# Shaping a nanobody against flap endonuclease Xni

The target comes from the 5'-3' exonuclease domain of flap endonuclease Xni of *Pseudoalteromonas translucida*. The site addressed here is a largely helical surface with a stretch of loop beside it, and the binder is a nanobody of 122 residues.

Target sequence: EQKKLVEFWAFAGDKTNDIPGVKGIGTKSAQLLVNNYSSVEDALNDDALSASLRKKLTENMDMYVISKQLVSLRTDINLGFSLKQLRL

Starting nanobody: QVQLVESGGGVVQPGRSLRLSCAASGFISGVLFEGWYRQAPGKQRELVASILRRGGNINYADSVKGRFTISRDNSKNTMYLQMNSLKPEDTAVYYCATFFKDPEDGEYHLHWGQGTQVTVSS

Co-folded model of the target and the binder:
Amino acid sequence: EQKKLVEFWAFAGDKTNDIPGVKGIGTKSAQLLVNNYSSVEDALNDDALSASLRKKLTENMDMYVISKQLVSLRTDINLGFSLKQLRL
Amino acid sequence: QVQLVESGGGVVQPGRSLRLSCAASGFISGVLFEGWYRQAPGKQRELVASILRRGGNINYADSVKGRFTISRDNSKNTMYLQMNSLKPEDTAVYYCATFFKDPEDGEYHLHWGQGTQVTVSS
């Protein structure tokens, strides 16, 4: 899904396209968040969210927000890269 | 350290216009994104308008499309937000922001101004 792809890149980041992502959240954690939650707000409202992920998200919310905006606004980013290609 | 300074806020009646300015005290290397955000009391800060430095793509929040115009004067190192047809729901503190990659440490930074109050009321 397009929305899941935007969220994945907003979490994981992509240095090639200057998408910072959330510090401490790589591909594996980004896949987990996208697969289990429809939004960062949903993740933060789940008491079962690990303390480590909660801390990373809350401490880096500004970087998540700007990363999501960059992915959403950059039409030159290759959106053909699907969640299937990210090997869940 | 470069500072961002907003100006041009004020109290105006609905339907009127304001022009906000965001002046940088020096050049910021590696700028990727510039924008205006706003925060109303009790609400989260939201993106209002933005310019991608590479390519110059401009985006607006749906709530301001057609009424607000973002622009930049490179000779004055200043970003502007022209706000026309102002509504009471536009009342907020407006912040400019610059997102850049520092060439010295390679880290990403989001730099904020101090904000300027815009109040739209009769």

The target's helices present the hydrophobic M63, V65, I66, L70 and L73, the polar Q69, and the charged D62, R74 and D76. Its loop supplies K15, D18, I19 and P20. Numbering runs sequentially along each chain and follows no antibody scheme. All structures and binding effects described here are computed and would need to be confirmed by experiment.

## CDR3 and the target's loop

The starting nanobody is the first parent, the design that is edited and used for comparison. Its K101, in CDR3, forms a salt bridge with target D18. What happens when K101R exchanges one positive side chain for another?

Predicted binding is about the same, and the parent keeps its lysine. The arginine cannot be placed reliably, so its contacts are unknown, although the replacement does preserve the charge.

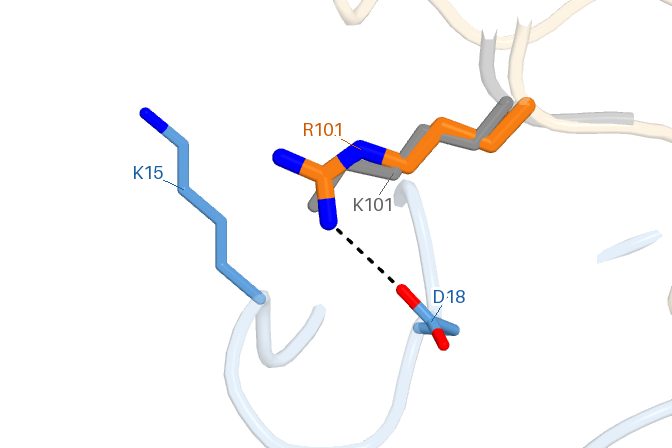
K101R beside target K15 and D18, with the old side chain in gray, the new one in orange and target residues in blue. Each close-up shows one of several predicted models, with close polar atoms joined by dashes; some don't hold up in repeat predictions, and the text doesn't count them.

The binder's Y108 hydrogen-bonds to target D18 and lies against both that residue and target P20. Does removing its hydroxyl with Y108F matter?

The replacement is computed to be neutral and is not kept. There is no dependable structure, but the result suggests that the hydroxyl is dispensable while the ring remains.

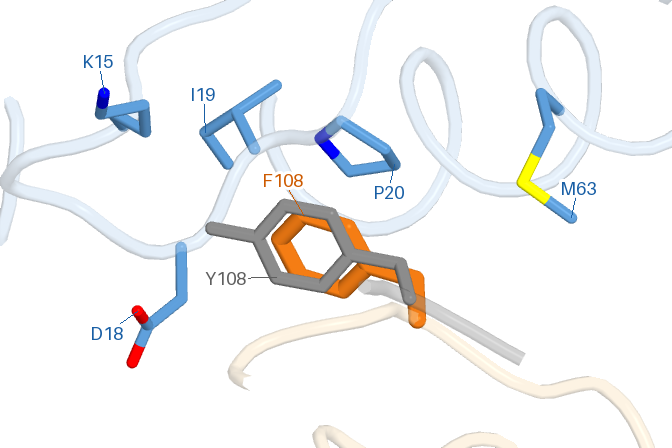
Y108F with target K15, D18, I19, P20 and M63.

In CDR1, the binder's L32 also rests on target D18. How does a design fare that combines L32Y with Y108R, putting a positive charge in place of the ring on target D18 and P20?

It is a poorer predicted binder, and the parent stands. Its pose is uncertain. Losing the ring at 108 or adding bulk at 32 could each be responsible, and this design cannot separate them.

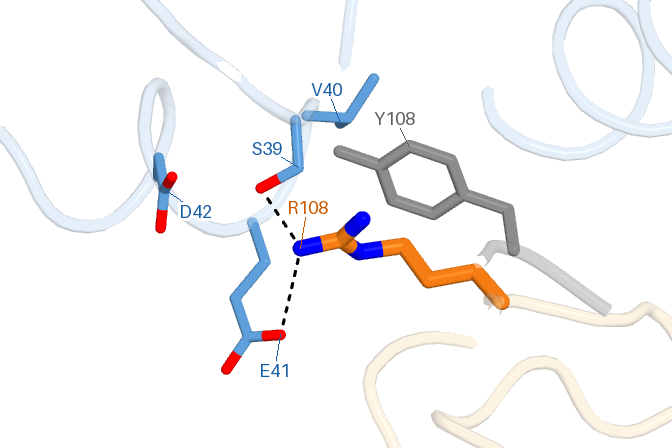
Y108R, with the old binder laid onto the new pose and target S39, V40, E41 and D42 drawn.

## CDR1, CDR2 and the helical face

In CDR2, the binder's L52 sits against target L73, which the binder's N57 only grazes. What comes of making L52I and N57T together?

The pair is predicted to destabilize the complex and is set aside. Both new side chains branch close to the backbone, which might disturb CDR2, but no reliable structure supports that idea or singles out either replacement.

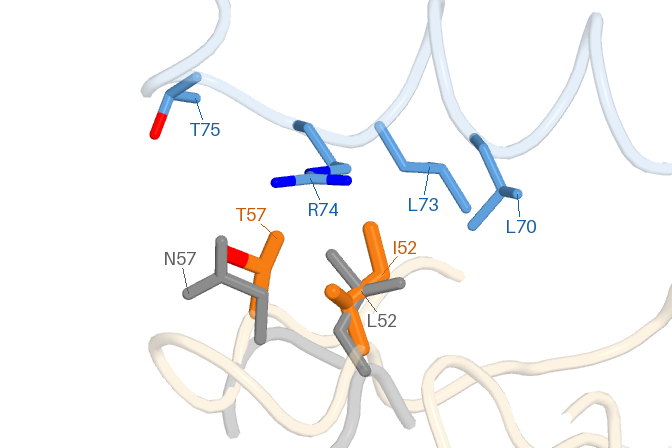
L52I and N57T with target L70, L73, R74 and T75.

The binder's F33, in CDR1, lies on target I66 and L70. How does this surface respond to the larger ring of F33W?

The design is predicted to bind more tightly and becomes the parent. W33 stays on target I66 and hydrogen-bonds to target Q69. Elsewhere, the binder's S50 gains a hydrogen bond to the same glutamine, and its R45 and R54 form salt bridges with target D62 and D76, respectively. Tryptophan probably suits this spot because it offers a broad nonpolar face and an NH donor where a hydrophobic patch meets a polar side chain.

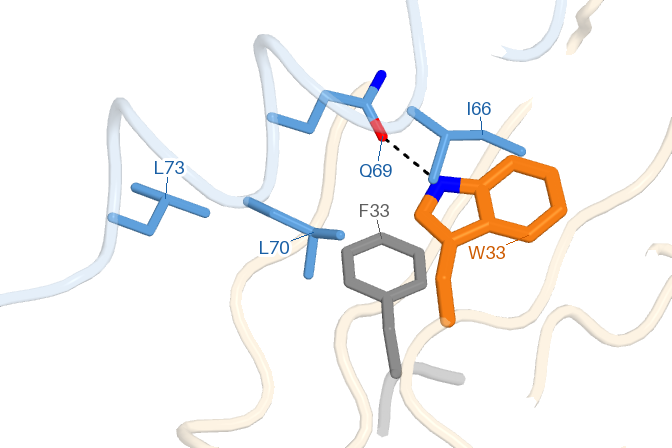
F33W among target I66, Q69, L70 and L73.

In this parent, the binder's N57 rests against target L73. What does N57T do on its own?

Predicted binding hardly changes, so the asparagine stays. The threonine makes no lasting contact with the target. The binder's R54 trades its salt bridge with target D76 for contact with target L73, and the binder's W112 meets target D62. The contact at 57 seems to be worth little, or to be easily offset.

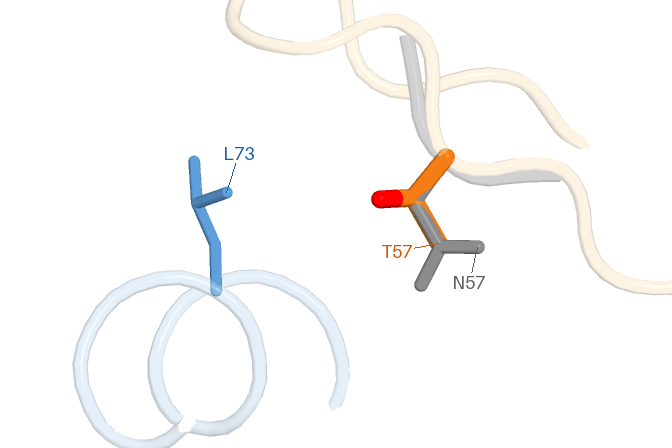
N57T beside target L73.

The binder's W33 touches target I66 and donates a hydrogen bond to target Q69. What follows from W33T, which offers a much smaller hydrogen-bonding side chain?

The replacement is computed to be unfavorable, and W33 remains. Threonine only brushes target Q69 and L70. The binder's framework residues Y37 and L47 pick up contacts on the helix, but the salt bridges to target D62 and D76 disappear. Threonine is probably too short to cover the surface that the indole reaches.

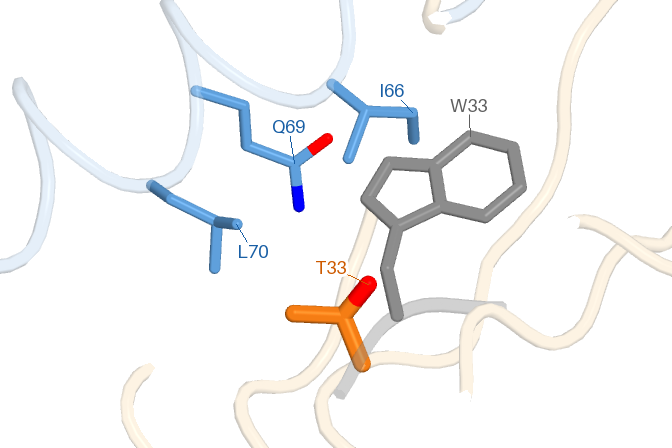
W33T with target I66, Q69 and L70.

The binder's S50 also hydrogen-bonds to target Q69. What is the effect of making it nonpolar with S50V?

This design is predicted to bind far more weakly and is dropped. Its pose is unresolved, so the reason is an inference from chemistry: valine cannot make the serine's hydrogen bond, and its methyl groups may crowd a tight space.

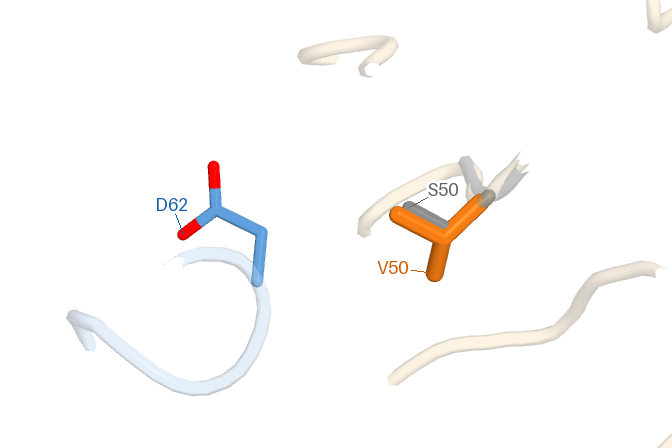
S50V, with the old binder superimposed on the new pose and target D62 drawn.

The binder's N57 lies against a leucine, target L73. How does the hydrophobic replacement N57I compare?

It is computed to be about neutral, leaving the parent in place. Isoleucine only skims target S72 and L73, so it apparently adds little packing. Meanwhile the binder's R54 switches its salt bridge from target D76 to target D18, and the binder's Y108 leaves target P20 and hydrogen-bonds to the backbone of target K15.

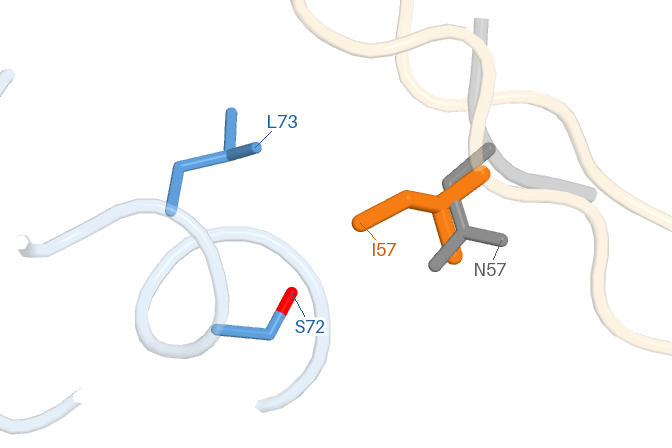
N57I near target S72 and L73.

The parent's R54 has mixed surroundings, pairing with target D76 while lying near the positive target R74. What happens when R54Y removes its charge?

The design is probably a poorer predicted binder, and the arginine is retained. Tyrosine makes only glancing contact with target L73. The binder's N57 loses its hold on that leucine, while its W112 gains contact with target D62. Relief from repulsion may not repay the lost attraction.

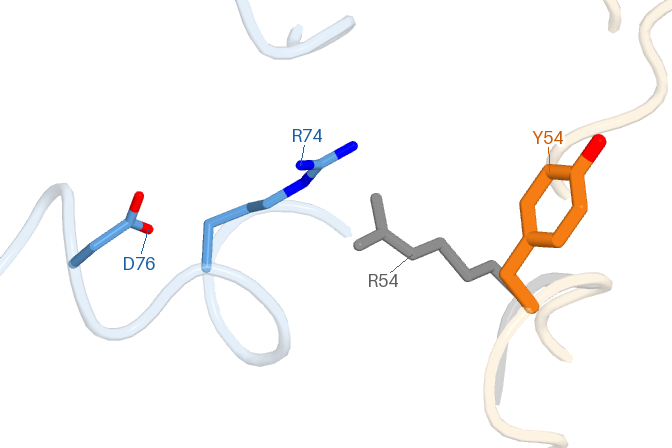
R54Y with target R74 and D76.

What about R54H, which puts a shorter, mostly neutral side chain in place of the same arginine near target R74 and D76?

It is predicted to destabilize the complex and is not adopted. No trustworthy contacts are available. Taken with the tyrosine result, it suggests that the position benefits from arginine's charge or flexible reach.

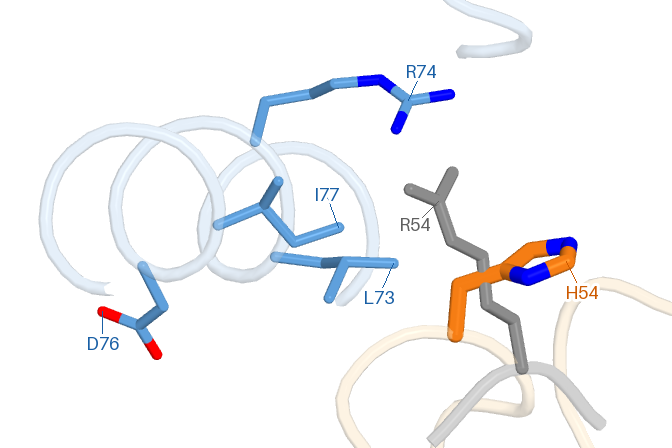
R54H with target L73, R74, D76 and I77.

## The loop and the neighboring helix

In CDR3, the binder's K101 still pairs with target D18, and its Y108 contacts target D18 and P20. What do K101R and Y108F do together in the parent carrying W33?

They are predicted to stabilize the complex, and both pass into a new parent. R101 keeps the salt bridge, lies along target K15 and hydrogen-bonds to its backbone, despite their like charges. F108 spreads over target K15, D18, I19 and P20. In CDR2, R54 gives up target D76 and N57 loosens from target L73.

A closer fit to the loop probably outweighs those losses. Each replacement was neutral alone in the starting nanobody, so the gain may depend on their combination, on W33, or on both.

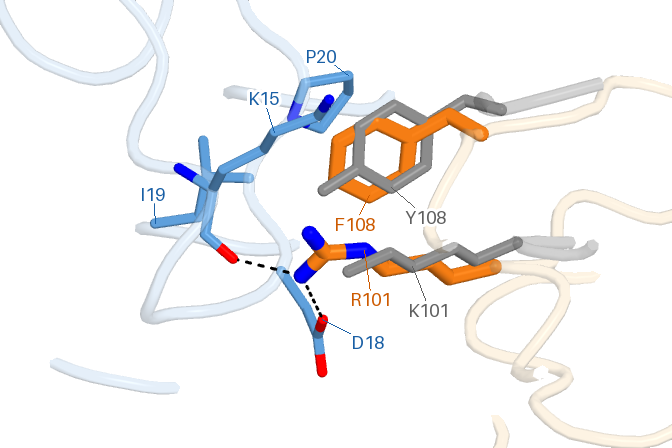
K101R and Y108F with target K15, D18, I19 and P20.

The binder's R101 now engages target K15 and D18. What does the reversal R101K do while F108 stays?

It is computed to be unfavorable, with some doubt, and the parent keeps R101. Lysine retains the salt bridge and the backbone hydrogen bond but no longer lies along target K15. CDR2 regains contacts with target D76 and L73, while its L52 loses target Q69. Arginine's broader tip may therefore contribute packing as well as charge.

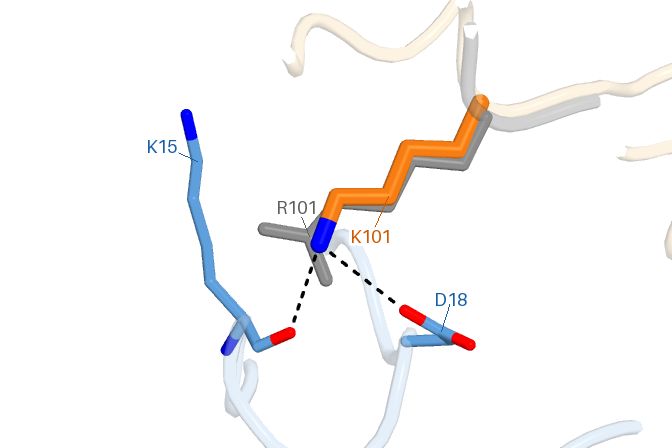
R101K beside target K15 and D18.

On the helix, the binder's W33 still meets target I66 and Q69. With CDR3 altered, what is the result of returning to phenylalanine through W33F?

The design is a far poorer predicted binder, so tryptophan stays. F33 rests on target I66 and L70 but cannot hydrogen-bond to target Q69, which also loses the binder's S50 and L52. The binder's R101 stops packing against target K15. New helix contacts from the binder's L47 and a restored salt bridge to target D76 do not compensate, suggesting that W33 helps position several other residues.

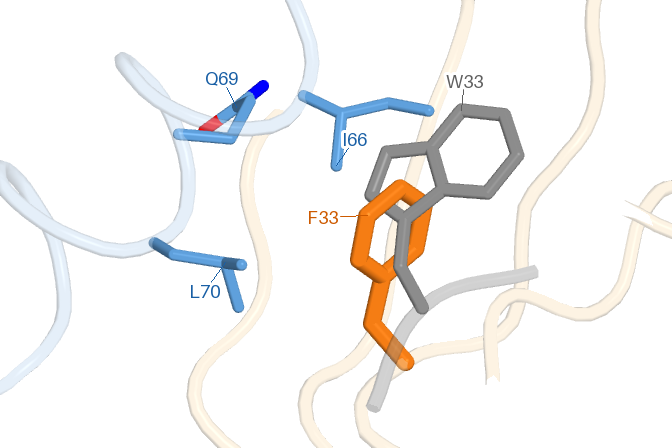
W33F with target I66, Q69 and L70.

The binder's F108 covers target K15, D18, I19 and P20. How does F108I fare, with a side chain that is hydrophobic but has no ring?

It is predicted to destabilize the complex greatly and is discarded. The new contacts cannot be assigned with confidence. Since both tyrosine and phenylalanine are accommodated here, a flat aromatic surface seems to matter more than hydrophobicity alone.

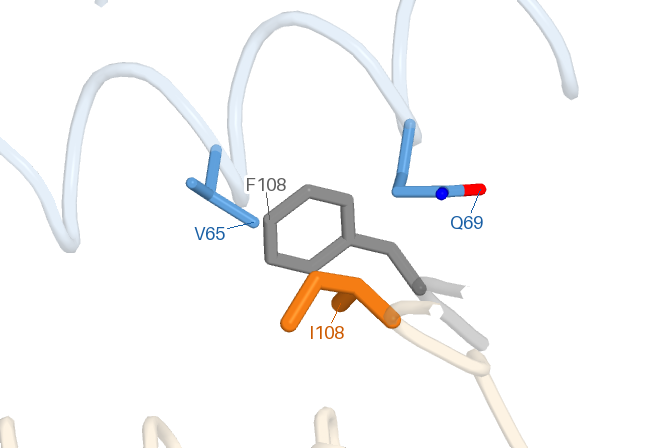
F108I, with the old binder overlaid on the new pose and target V65 and Q69 drawn.

## Along the hydrophobic surface

The binder's F99, in CDR3, spans loop and helix, touching target P20, M63, I66 and L70. What happens with the smaller side chain of F99L?

The replacement is computed to be favorable, and this design becomes the parent. L99 keeps only target P20 and M63, so the contacts alone do not explain the gain. Leucine may fit with less strain in an interface that also holds the bulky W33.

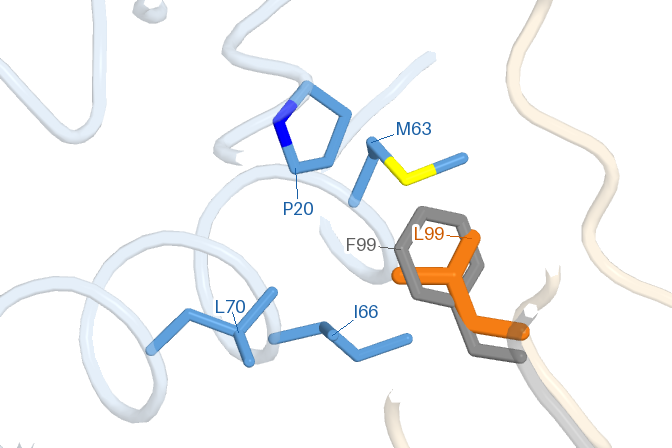
F99L among target P20, M63, I66 and L70.

The binder's N57 now makes only faint contact with target L73 and D76. Does N57V make a difference?

Predicted binding is essentially unchanged, and the parent is retained. Valine does settle against target L73, but as with threonine and isoleucine, the side chain at 57 appears to have little influence.

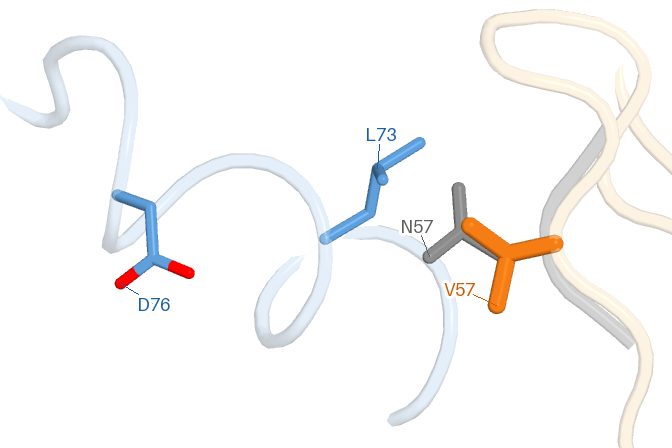
N57V near target L73 and D76.

The binder's W33 continues to contact target I66 and hydrogen-bond to target Q69. How does W33F turn out now that position 99 is leucine?

The design is predicted to bind more weakly, and W33 is kept. Phenylalanine holds on to target I66 without the hydrogen bond. The binder's L47 gains target V65 and its R54 pairs with target D18, while its Y37 leaves target D62. The loss in both parents points to the value of the indole's size and its bond to target Q69.

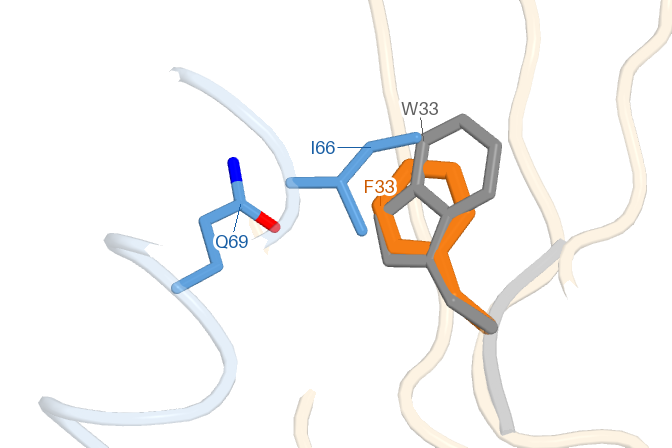
W33F beside target I66 and Q69.

## The whole interface

The best design carries F33W, F99L, K101R and Y108F. It is a far better predicted binder than the starting nanobody, and its interface is modelled with moderate confidence.

Final nanobody: QVQLVESGGGVVQPGRSLRLSCAASGFISGVLWEGWYRQAPGKQRELVASILRRGGNINYADSVKGRFTISRDNSKNTMYLQMNSLKPEDTAVYYCATLFRDPEDGEFHLHWGQGTQVTVSS

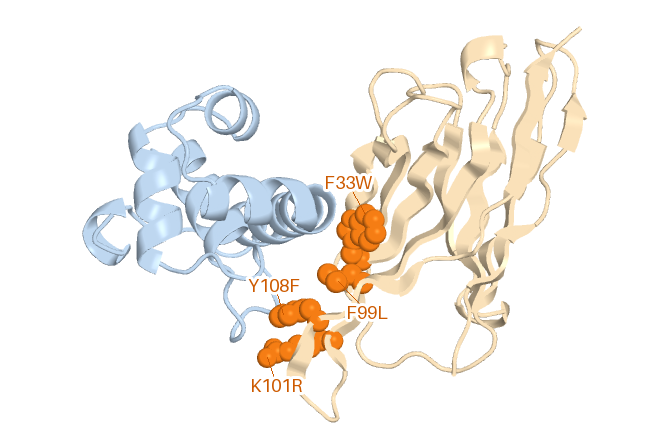
The final complex, with the target in pale blue, the binder in pale orange and the side chains that differ from the start as orange spheres.

On the helical face, the predictions favor a binder that covers target I66 while hydrogen-bonding to target Q69. Tryptophan at binder position 33 does both, supported by a small polar serine at 50. Around them, the binder's L52 lies on target Q69 and L73, and its framework residues Y37 and R45 meet target D62.

At the target's loop, they favor an aromatic ring at binder position 108 and a positive side chain at 101 to pair with target D18, probably best as phenylalanine and arginine together. At binder position 99, against target P20 and M63, leucine is preferred to phenylalanine even though it touches less of the target.

The predictions argue against shrinking the binder's W33, putting valine at 50, removing the ring at 108, or exchanging R54 for histidine and probably tyrosine. Binder position 57 accepts threonine, isoleucine or valine as single replacements, with no predicted gain.